Biochemist: The target is a lipocalin/cytosolic fatty-acid binding domain-containing protein from leotiomyceta.

Its sequence is: MLTSTLLLLGASLGSVVASPLRRRQAPSQTPVVTDATYDGQCYYPKPDEDDFELDEYVGRWYQVAGTVAPFTAGCKCIFAEYSLNANGTVRVFNGCELDGQEITIEGTATAVNEDLGYGEDGVFRVQFPGQPEPECPGPNYIVQDIEQDDDDDDDDDDDDDDSNDGNFAIVQASNFSTLFLLSRQQNPPSSQIDAWLERARLLGTNMTDVIRIDQTNCQFT

The starting minibinder is: EDLSFRQIPDNVWIARLPLPDGVLITFFFLFGGFVFVLVRRVPPGDSSSDDRVTFDIRSFDFSEDDVRTREEAERFLRELLEELREEFA

Here is the predicted structure of the unmutated complex.
Amino acid sequence: MLTSTLLLLGASLGSVVASPLRRRQAPSQTPVVTDATYDGQCYYPKPDEDDFELDEYVGRWYQVAGTVAPFTAGCKCIFAEYSLNANGTVRVFNGCELDGQEITIEGTATAVNEDLGYGEDGVFRVQFPGQPEPECPGPNYIVQDIEQDDDDDDDDDDDDDDSNDGNFAIVQASNFSTLFLLSRQQNPPSSQIDAWLERARLLGTNMTDVIRIDQTNCQFT
Amino acid sequence: EDLSFRQIPDNVWIARLPLPDGVLITFFFLFGGFVFVLVRRVPPGDSSSDDRVTFDIRSFDFSEDDVRTREEAERFLRELLEELREEFA
């Protein structure tokens, strides 16, 4: 079954092995109680409604960790850029470095109407021209957790980096099928990545297939 | 033919196919029964004239029974590459 979660970063497609169920042999991820919305067909992560602001979310994010897919293992320097289109949708520009070449794709994210019950903010349906329609009827891009520091005191902090540890976003797909851990910094401290991966686990991500994404020696970013 | 076609690790194949007035660059992401394709026609000369060049996306279903070995996958993807050449030529 092809999954709509293949749409989020373009270079990071979910597994298309005809494996319909992710939880069949999931590792011991209990007793994490995962809050989710069910619409009769799919399960959807709950968004972080307090901290998401679209006009602050735009710009470039680097993927520093995420769910393994066959093509993800070959791609490095993964990034996403978001900008506002004139019609109120979000332009999605995703890229990575594969085999020494920059590959990029462009798509559109549309905010899901809050009256449908999937959440008020940080809930989108992302589509890339040429990809099949997502299987689930609801959103395929949910910001589960985000911290975006406004850099109140950035000017001469020593290398402790406590003031910058909040420039991350946890993005998850429908059915909790695909994690993208995004960072404003291309190479944040490893301890910060570890802390945010633990947040993702507590929010219901199956960590079995989660890997770090190589953001070193990037030729195009 | 002057086709550069190879597999990189995992499920990705890369093709660079010369055209009369450019090069067709294609990445195939091969899965069980489905292939995702990023394809771009690069004109000759200054390929950097646009700083945000994007790839077109195509996708195709196929029978897993027909693509089980490396040799079968290569044959399938070469045929698919020919269809893309006709579309993007």

Structural biologist: The structures and binding effects are all computed rather than measured, so they may be mistaken.

Biochemist: The first mutant combines R16K in the binder's second strand with F34I in its fourth. How does it fare?

Structural biologist: It ranks far below the start, which remains the working design. Originally, binder Arg16 hydrogen-bonds to target Gln101, and binder Phe34 rests against target Pro132. Lysine may miss that bond and isoleucine may cover the proline poorly, but the mutant has no reliable modelled position, and I can't separate the changes.

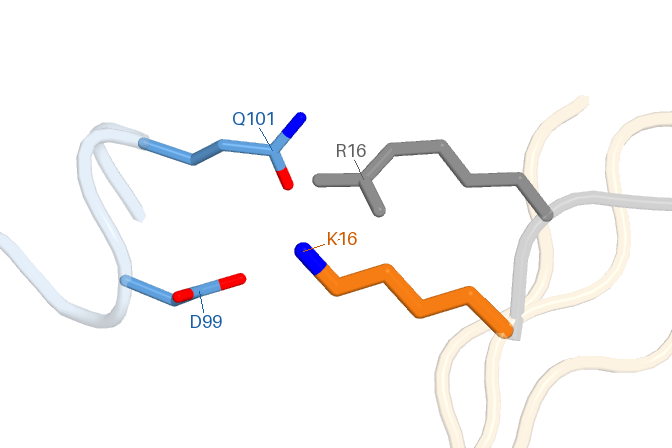
R16K near target Asp99 and Gln101, with the old side chain gray, the new one orange and target residues blue. Each close-up shows one of several predicted models, with close polar atoms joined by dashes; only those that persist from model to model count as bonds in the text.

Biochemist: What about R16Y with F27S, in the third strand?

Structural biologist: Predicted affinity falls sharply. Binder Phe27 lies across target Leu98, Gln101 and Ile103, and a small, polar serine would probably leave that patch uncovered. Losing the Arg16 hydrogen bond could also contribute, though the new complex is too uncertain to tell.

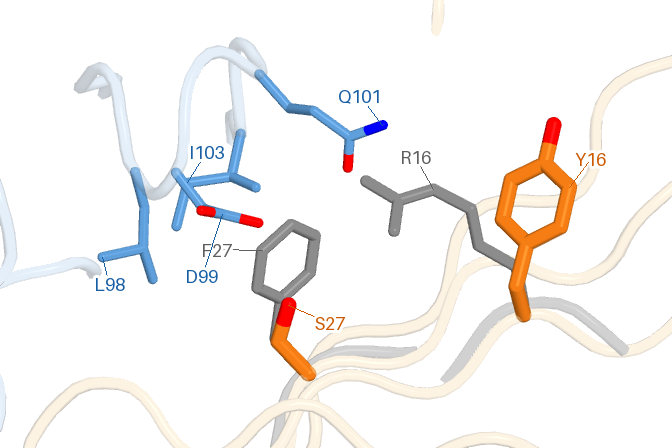
F27S and R16Y beside target Leu98, Asp99, Gln101 and Ile103.

Biochemist: And V53G, in the fifth strand?

Structural biologist: That ranks higher and becomes the working design. Binder Val53 hydrogen-bonds through its backbone to target Thr104. Glycine keeps that bond and pairs with the backbones of target Glu102 and Thr104. The binder shifts, and its Asp51 also pairs with Glu102 and meets target Phe220.

Meanwhile, binder Arg52 moves against Glu102, giving up contact with target Phe93 and a salt bridge to target Glu81, but escaping the like charge of target Arg60. My inference is that removing the branched side chain lets the two strands align more closely.

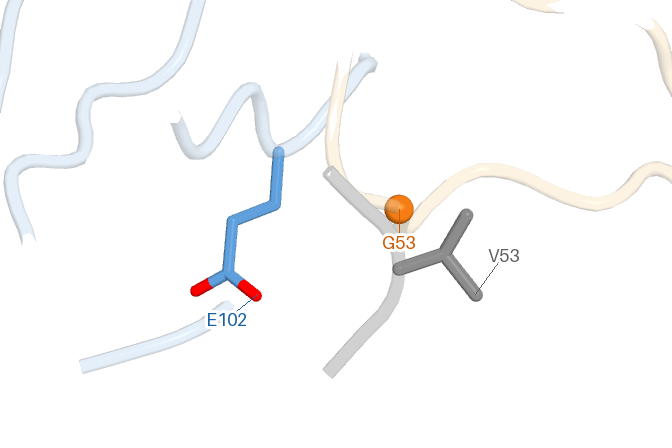
V53G next to target Glu102.

Biochemist: What happens with F31K in the third strand and D51E in a loop?

Structural biologist: The pair is predicted to be very damaging, and no trustworthy arrangement emerges. Lysine puts a charge where binder Phe31 touches the nonpolar ring of target Pro70. Glutamate could still make Asp51's backbone bond, but might fit differently against target Phe220. Either change could be responsible.

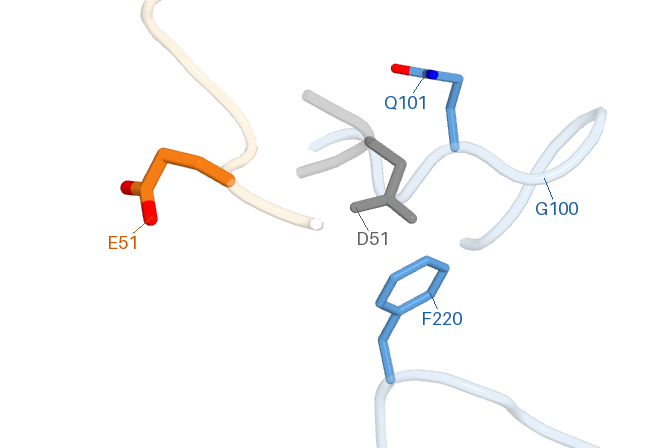
D51E near target Gly100, Gln101 and Phe220.

Biochemist: How does F29H do, also in the third strand?

Structural biologist: It is predicted to be tolerated, ranking about level, so the working design keeps Phe29. That ring contacts target Ala73 and Leu98. Histidine retains Ala73, loses Leu98 and hydrogen-bonds to the backbone of target Pro70, while a shift brings binder Ile8 against Leu98. The gains plausibly offset the loss.

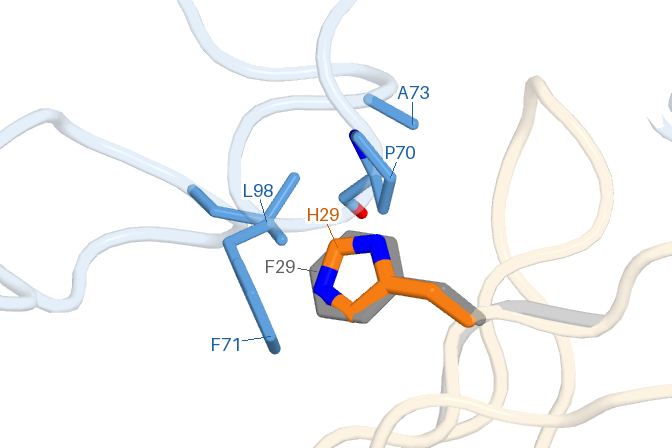
F29H among target Pro70, Phe71, Ala73 and Leu98.

Biochemist: Suppose the change there is F29L, together with R6F in the first strand?

Structural biologist: That mutant scores far below the working design and can't be placed with confidence. Phenylalanine cannot form binder Arg6's salt bridge with target Asp99, and leucine may fill Phe29's space beside target Ala73 and Leu98 less well. Their separate costs are unclear.

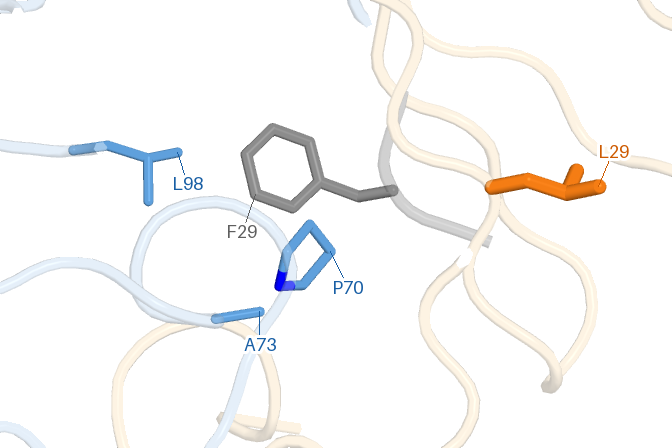
F29L with target Pro70, Ala73 and Leu98.

Biochemist: What does R6N do by itself?

Structural biologist: It ranks lower. The short, neutral asparagine loses the salt bridge to target Asp99 and finds no lasting partner. Binder Gly53 also loses its backbone bond to target Glu102, which suggests that the arginine helps hold the paired strands in position.

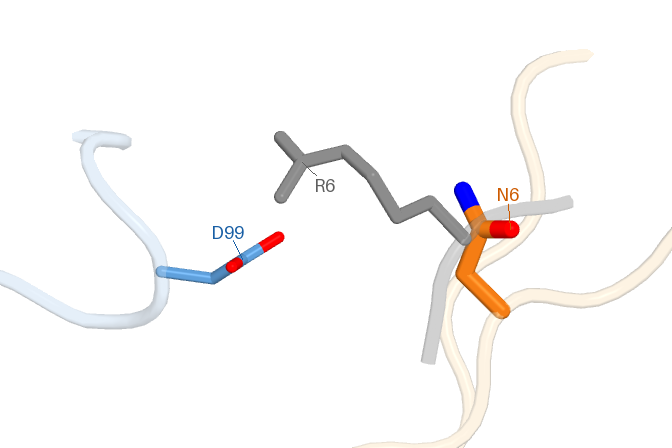
R6N near target Asp99.

Biochemist: How about F34Y and F36Y in the fourth strand, plus F55Y in the loop after the fifth?

Structural biologist: Predicted affinity rises, and all three join the working design. Binder Phe34 has no stable contact by this stage, whereas Tyr34 reaches target Pro20. Position 36 trades target Pro70 for Ala11 and Phe71. Binder Tyr55 keeps the packing against target Ile103 and the backbone bond to Thr104, and adds a hydrogen bond to Gln101.

Elsewhere, binder Ile8 gains target Leu98, while binder Leu38 loses Ile103. Tyrosine preserves the ring and adds a hydroxyl, which may suit this partly polar surface, but no single change can take the credit.

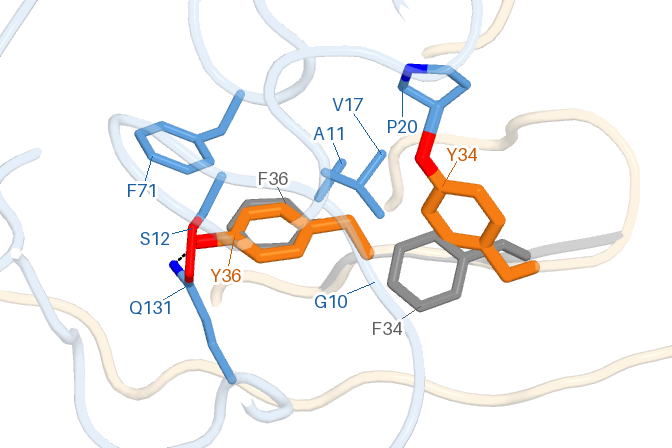
F36Y and F34Y with target residues including Ala11, Pro20 and Phe71.

Biochemist: And D50N, in the loop before the fifth strand?

Structural biologist: Predicted affinity is essentially unchanged, and Asp50 stays. Either residue only grazes target Gln101, so the charge here seems to matter little.

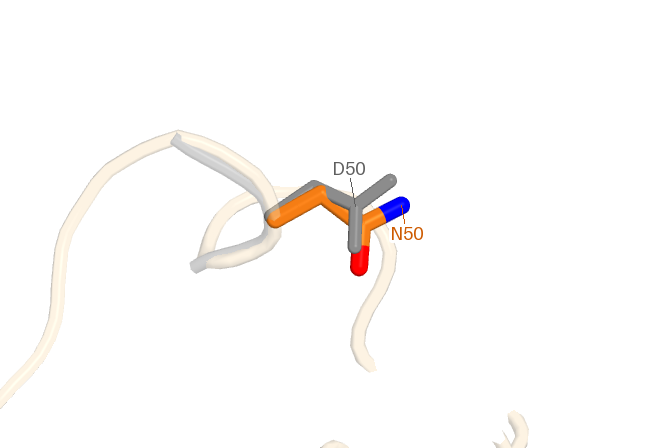
D50N, with no target residue close enough to be drawn.

Biochemist: What comes of T54K, within the fifth strand?

Structural biologist: It ranks far worse. Binder Thr54 hydrogen-bonds to target Thr104 through both backbone and side chain, and sits against Ile105. The mutant's contacts can't be read reliably, but a long, charged lysine probably fits badly where threonine supplies both a hydroxyl and compact packing.

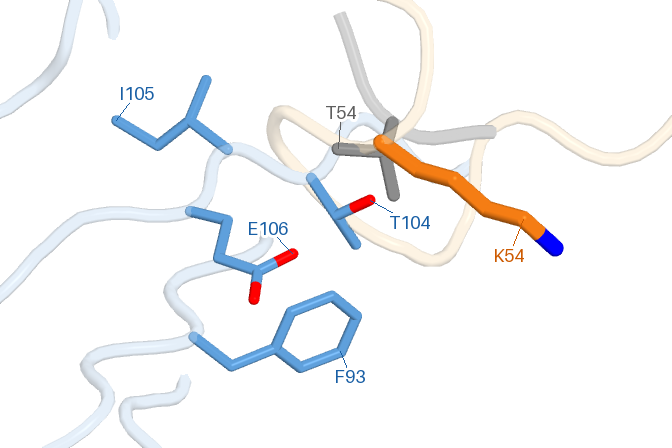
T54K beside target Phe93, Thr104, Ile105 and Glu106.

Biochemist: What about I14V in the second strand with D51T?

Structural biologist: Together they are predicted to be advantageous, and both are carried forward. Binder Val14 touches target Asp99 as isoleucine does, and binder Thr51 keeps the backbone bond to target Glu102 and the contact with Phe220. The binder shifts, but these unchanged partners don't explain the gain.

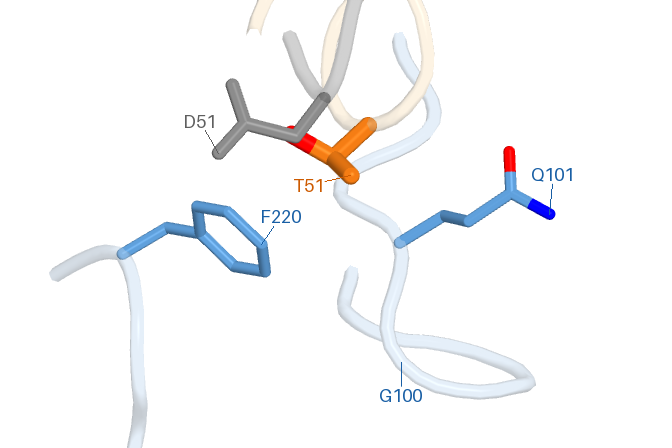
D51T near target Gly100, Gln101 and Phe220.

Biochemist: How does S59T, in the sixth strand, compare?

Structural biologist: It scores below the working design. Binder Ser59 only brushes target Gly130 and Pro132, while threonine hydrogen-bonds to the Gly130 backbone and leans on Pro132. Those additions don't account for the drop, so extra contacts alone are a poor guide.

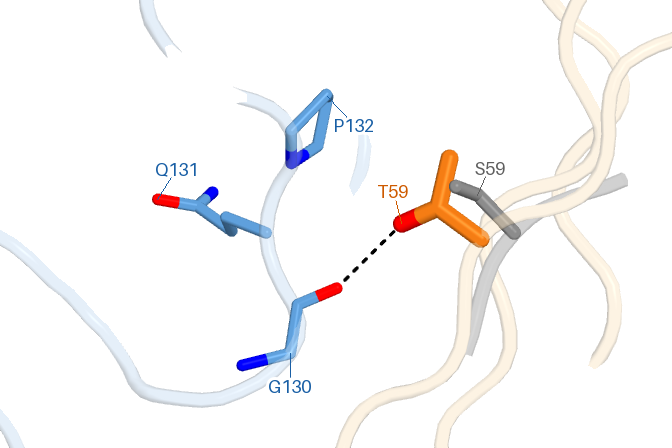
S59T alongside target Gly130, Gln131 and Pro132.

Biochemist: Take P9H in the first strand, D46E in a loop, and T54K. What then?

Structural biologist: Predicted affinity falls steeply, with no dependable model of the complex. Neither Pro9 nor Asp46 of the binder has a consistent target partner. Losing Thr54's hold on target Thr104 and Ile105 is the likeliest cause, since T54K alone also ranks far lower.

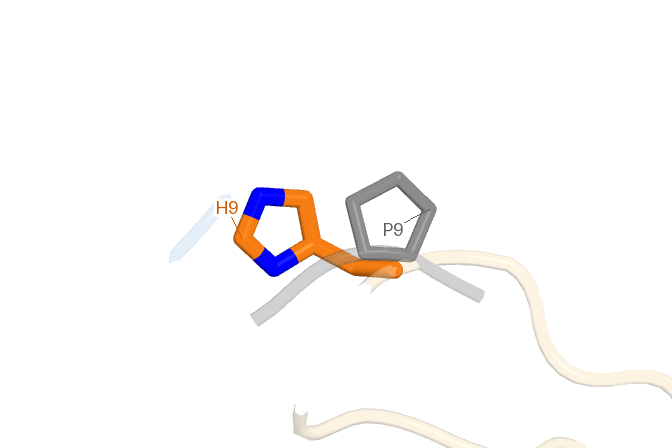
P9H, with no target residue near enough to be shown.

Biochemist: And D50N paired with T54K?

Structural biologist: This also ranks far lower, and its placement is uncertain. Binder Asp50 hardly reaches target Gln101, and D50N alone is tolerated in the earlier comparison, so suspicion again falls on replacing the threonine.

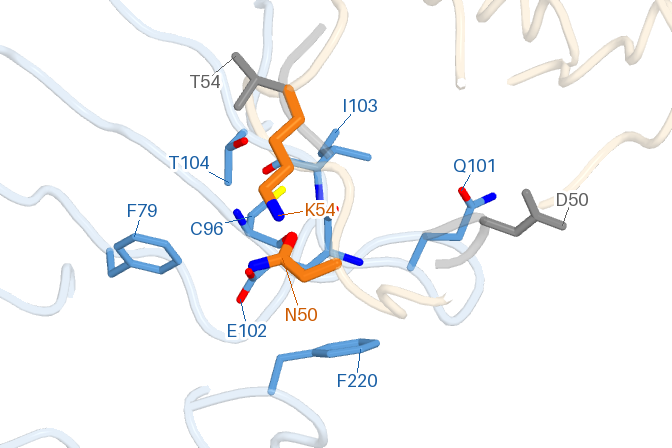
T54K and D50N with target residues including Gln101, Glu102, Ile103 and Thr104.

Biochemist: What does P9H do with S59T?

Structural biologist: The mutant ranks about the same, and neither change is kept. The binder shifts, and its His9 meets target Gly74 where proline has no regular contact. Binder Thr59, like the serine, only skims target Gly130 and Pro132. Histidine may offset the cost of S59T, though there is no mutant with P9H alone.

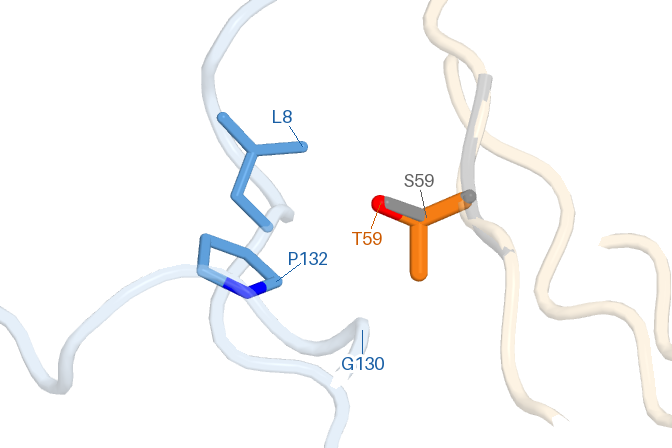
S59T near target Leu8, Gly130 and Pro132.

Biochemist: Which design is best overall?

Structural biologist: The one carrying I14V, F34Y, F36Y, D51T, V53G and F55Y. It ranks far above the start, and its interface is predicted with confidence.

Its sequence is: EDLSFRQIPDNVWVARLPLPDGVLITFFFLFGGYVYVLVRRVPPGDSSSDTRGTYDIRSFDFSEDDVRTREEAERFLRELLEELREEFA

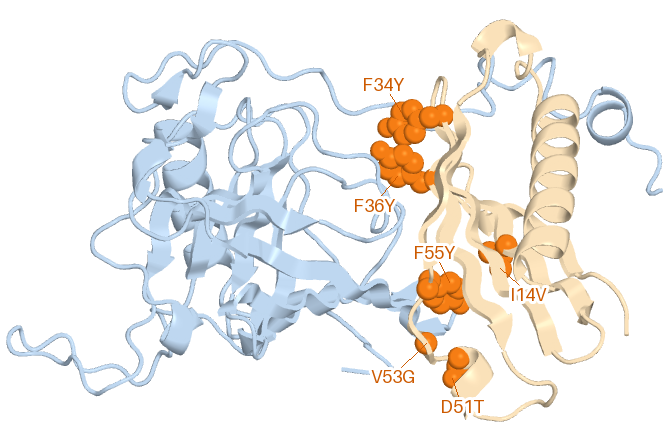
The whole final complex, with the target pale blue, the binder pale orange and side chains that differ from the start as orange spheres.

Biochemist: So what does this target want from a binder?

Structural biologist: The predictions favor backbone pairing with the target strand from Glu102 to Thr104, supplied by binder Thr51, Gly53 and Tyr55. Glycine is preferred over valine at 53, and the compact, hydroxyl-bearing threonine over lysine at 54. Nearby, they favor a positive Arg6 on the binder opposite target Asp99.

Around that strand, the modelled interface uses nonpolar and aromatic side chains. Binder Ile8 and Phe27 cover target Leu98, binder Phe27 and Tyr55 meet target Ile103, and binder Ile57 meets target Ile105. Binder Phe31, Tyr36 and Leu38 lie against the target loop at Pro70 and Phe71. In the final model, binder Leu30 also pairs with the backbone of target Arg22, and binder Tyr34 rests on target Arg24. The three tyrosines are supported only as a group, as are Val14 and Thr51.

The predictions argue most clearly against lysine at binder position 54, and also against asparagine at 6 or S59T alone. Replacing Arg16, or making Phe27 or Phe31 polar, looks risky, though that evidence comes only from combined changes.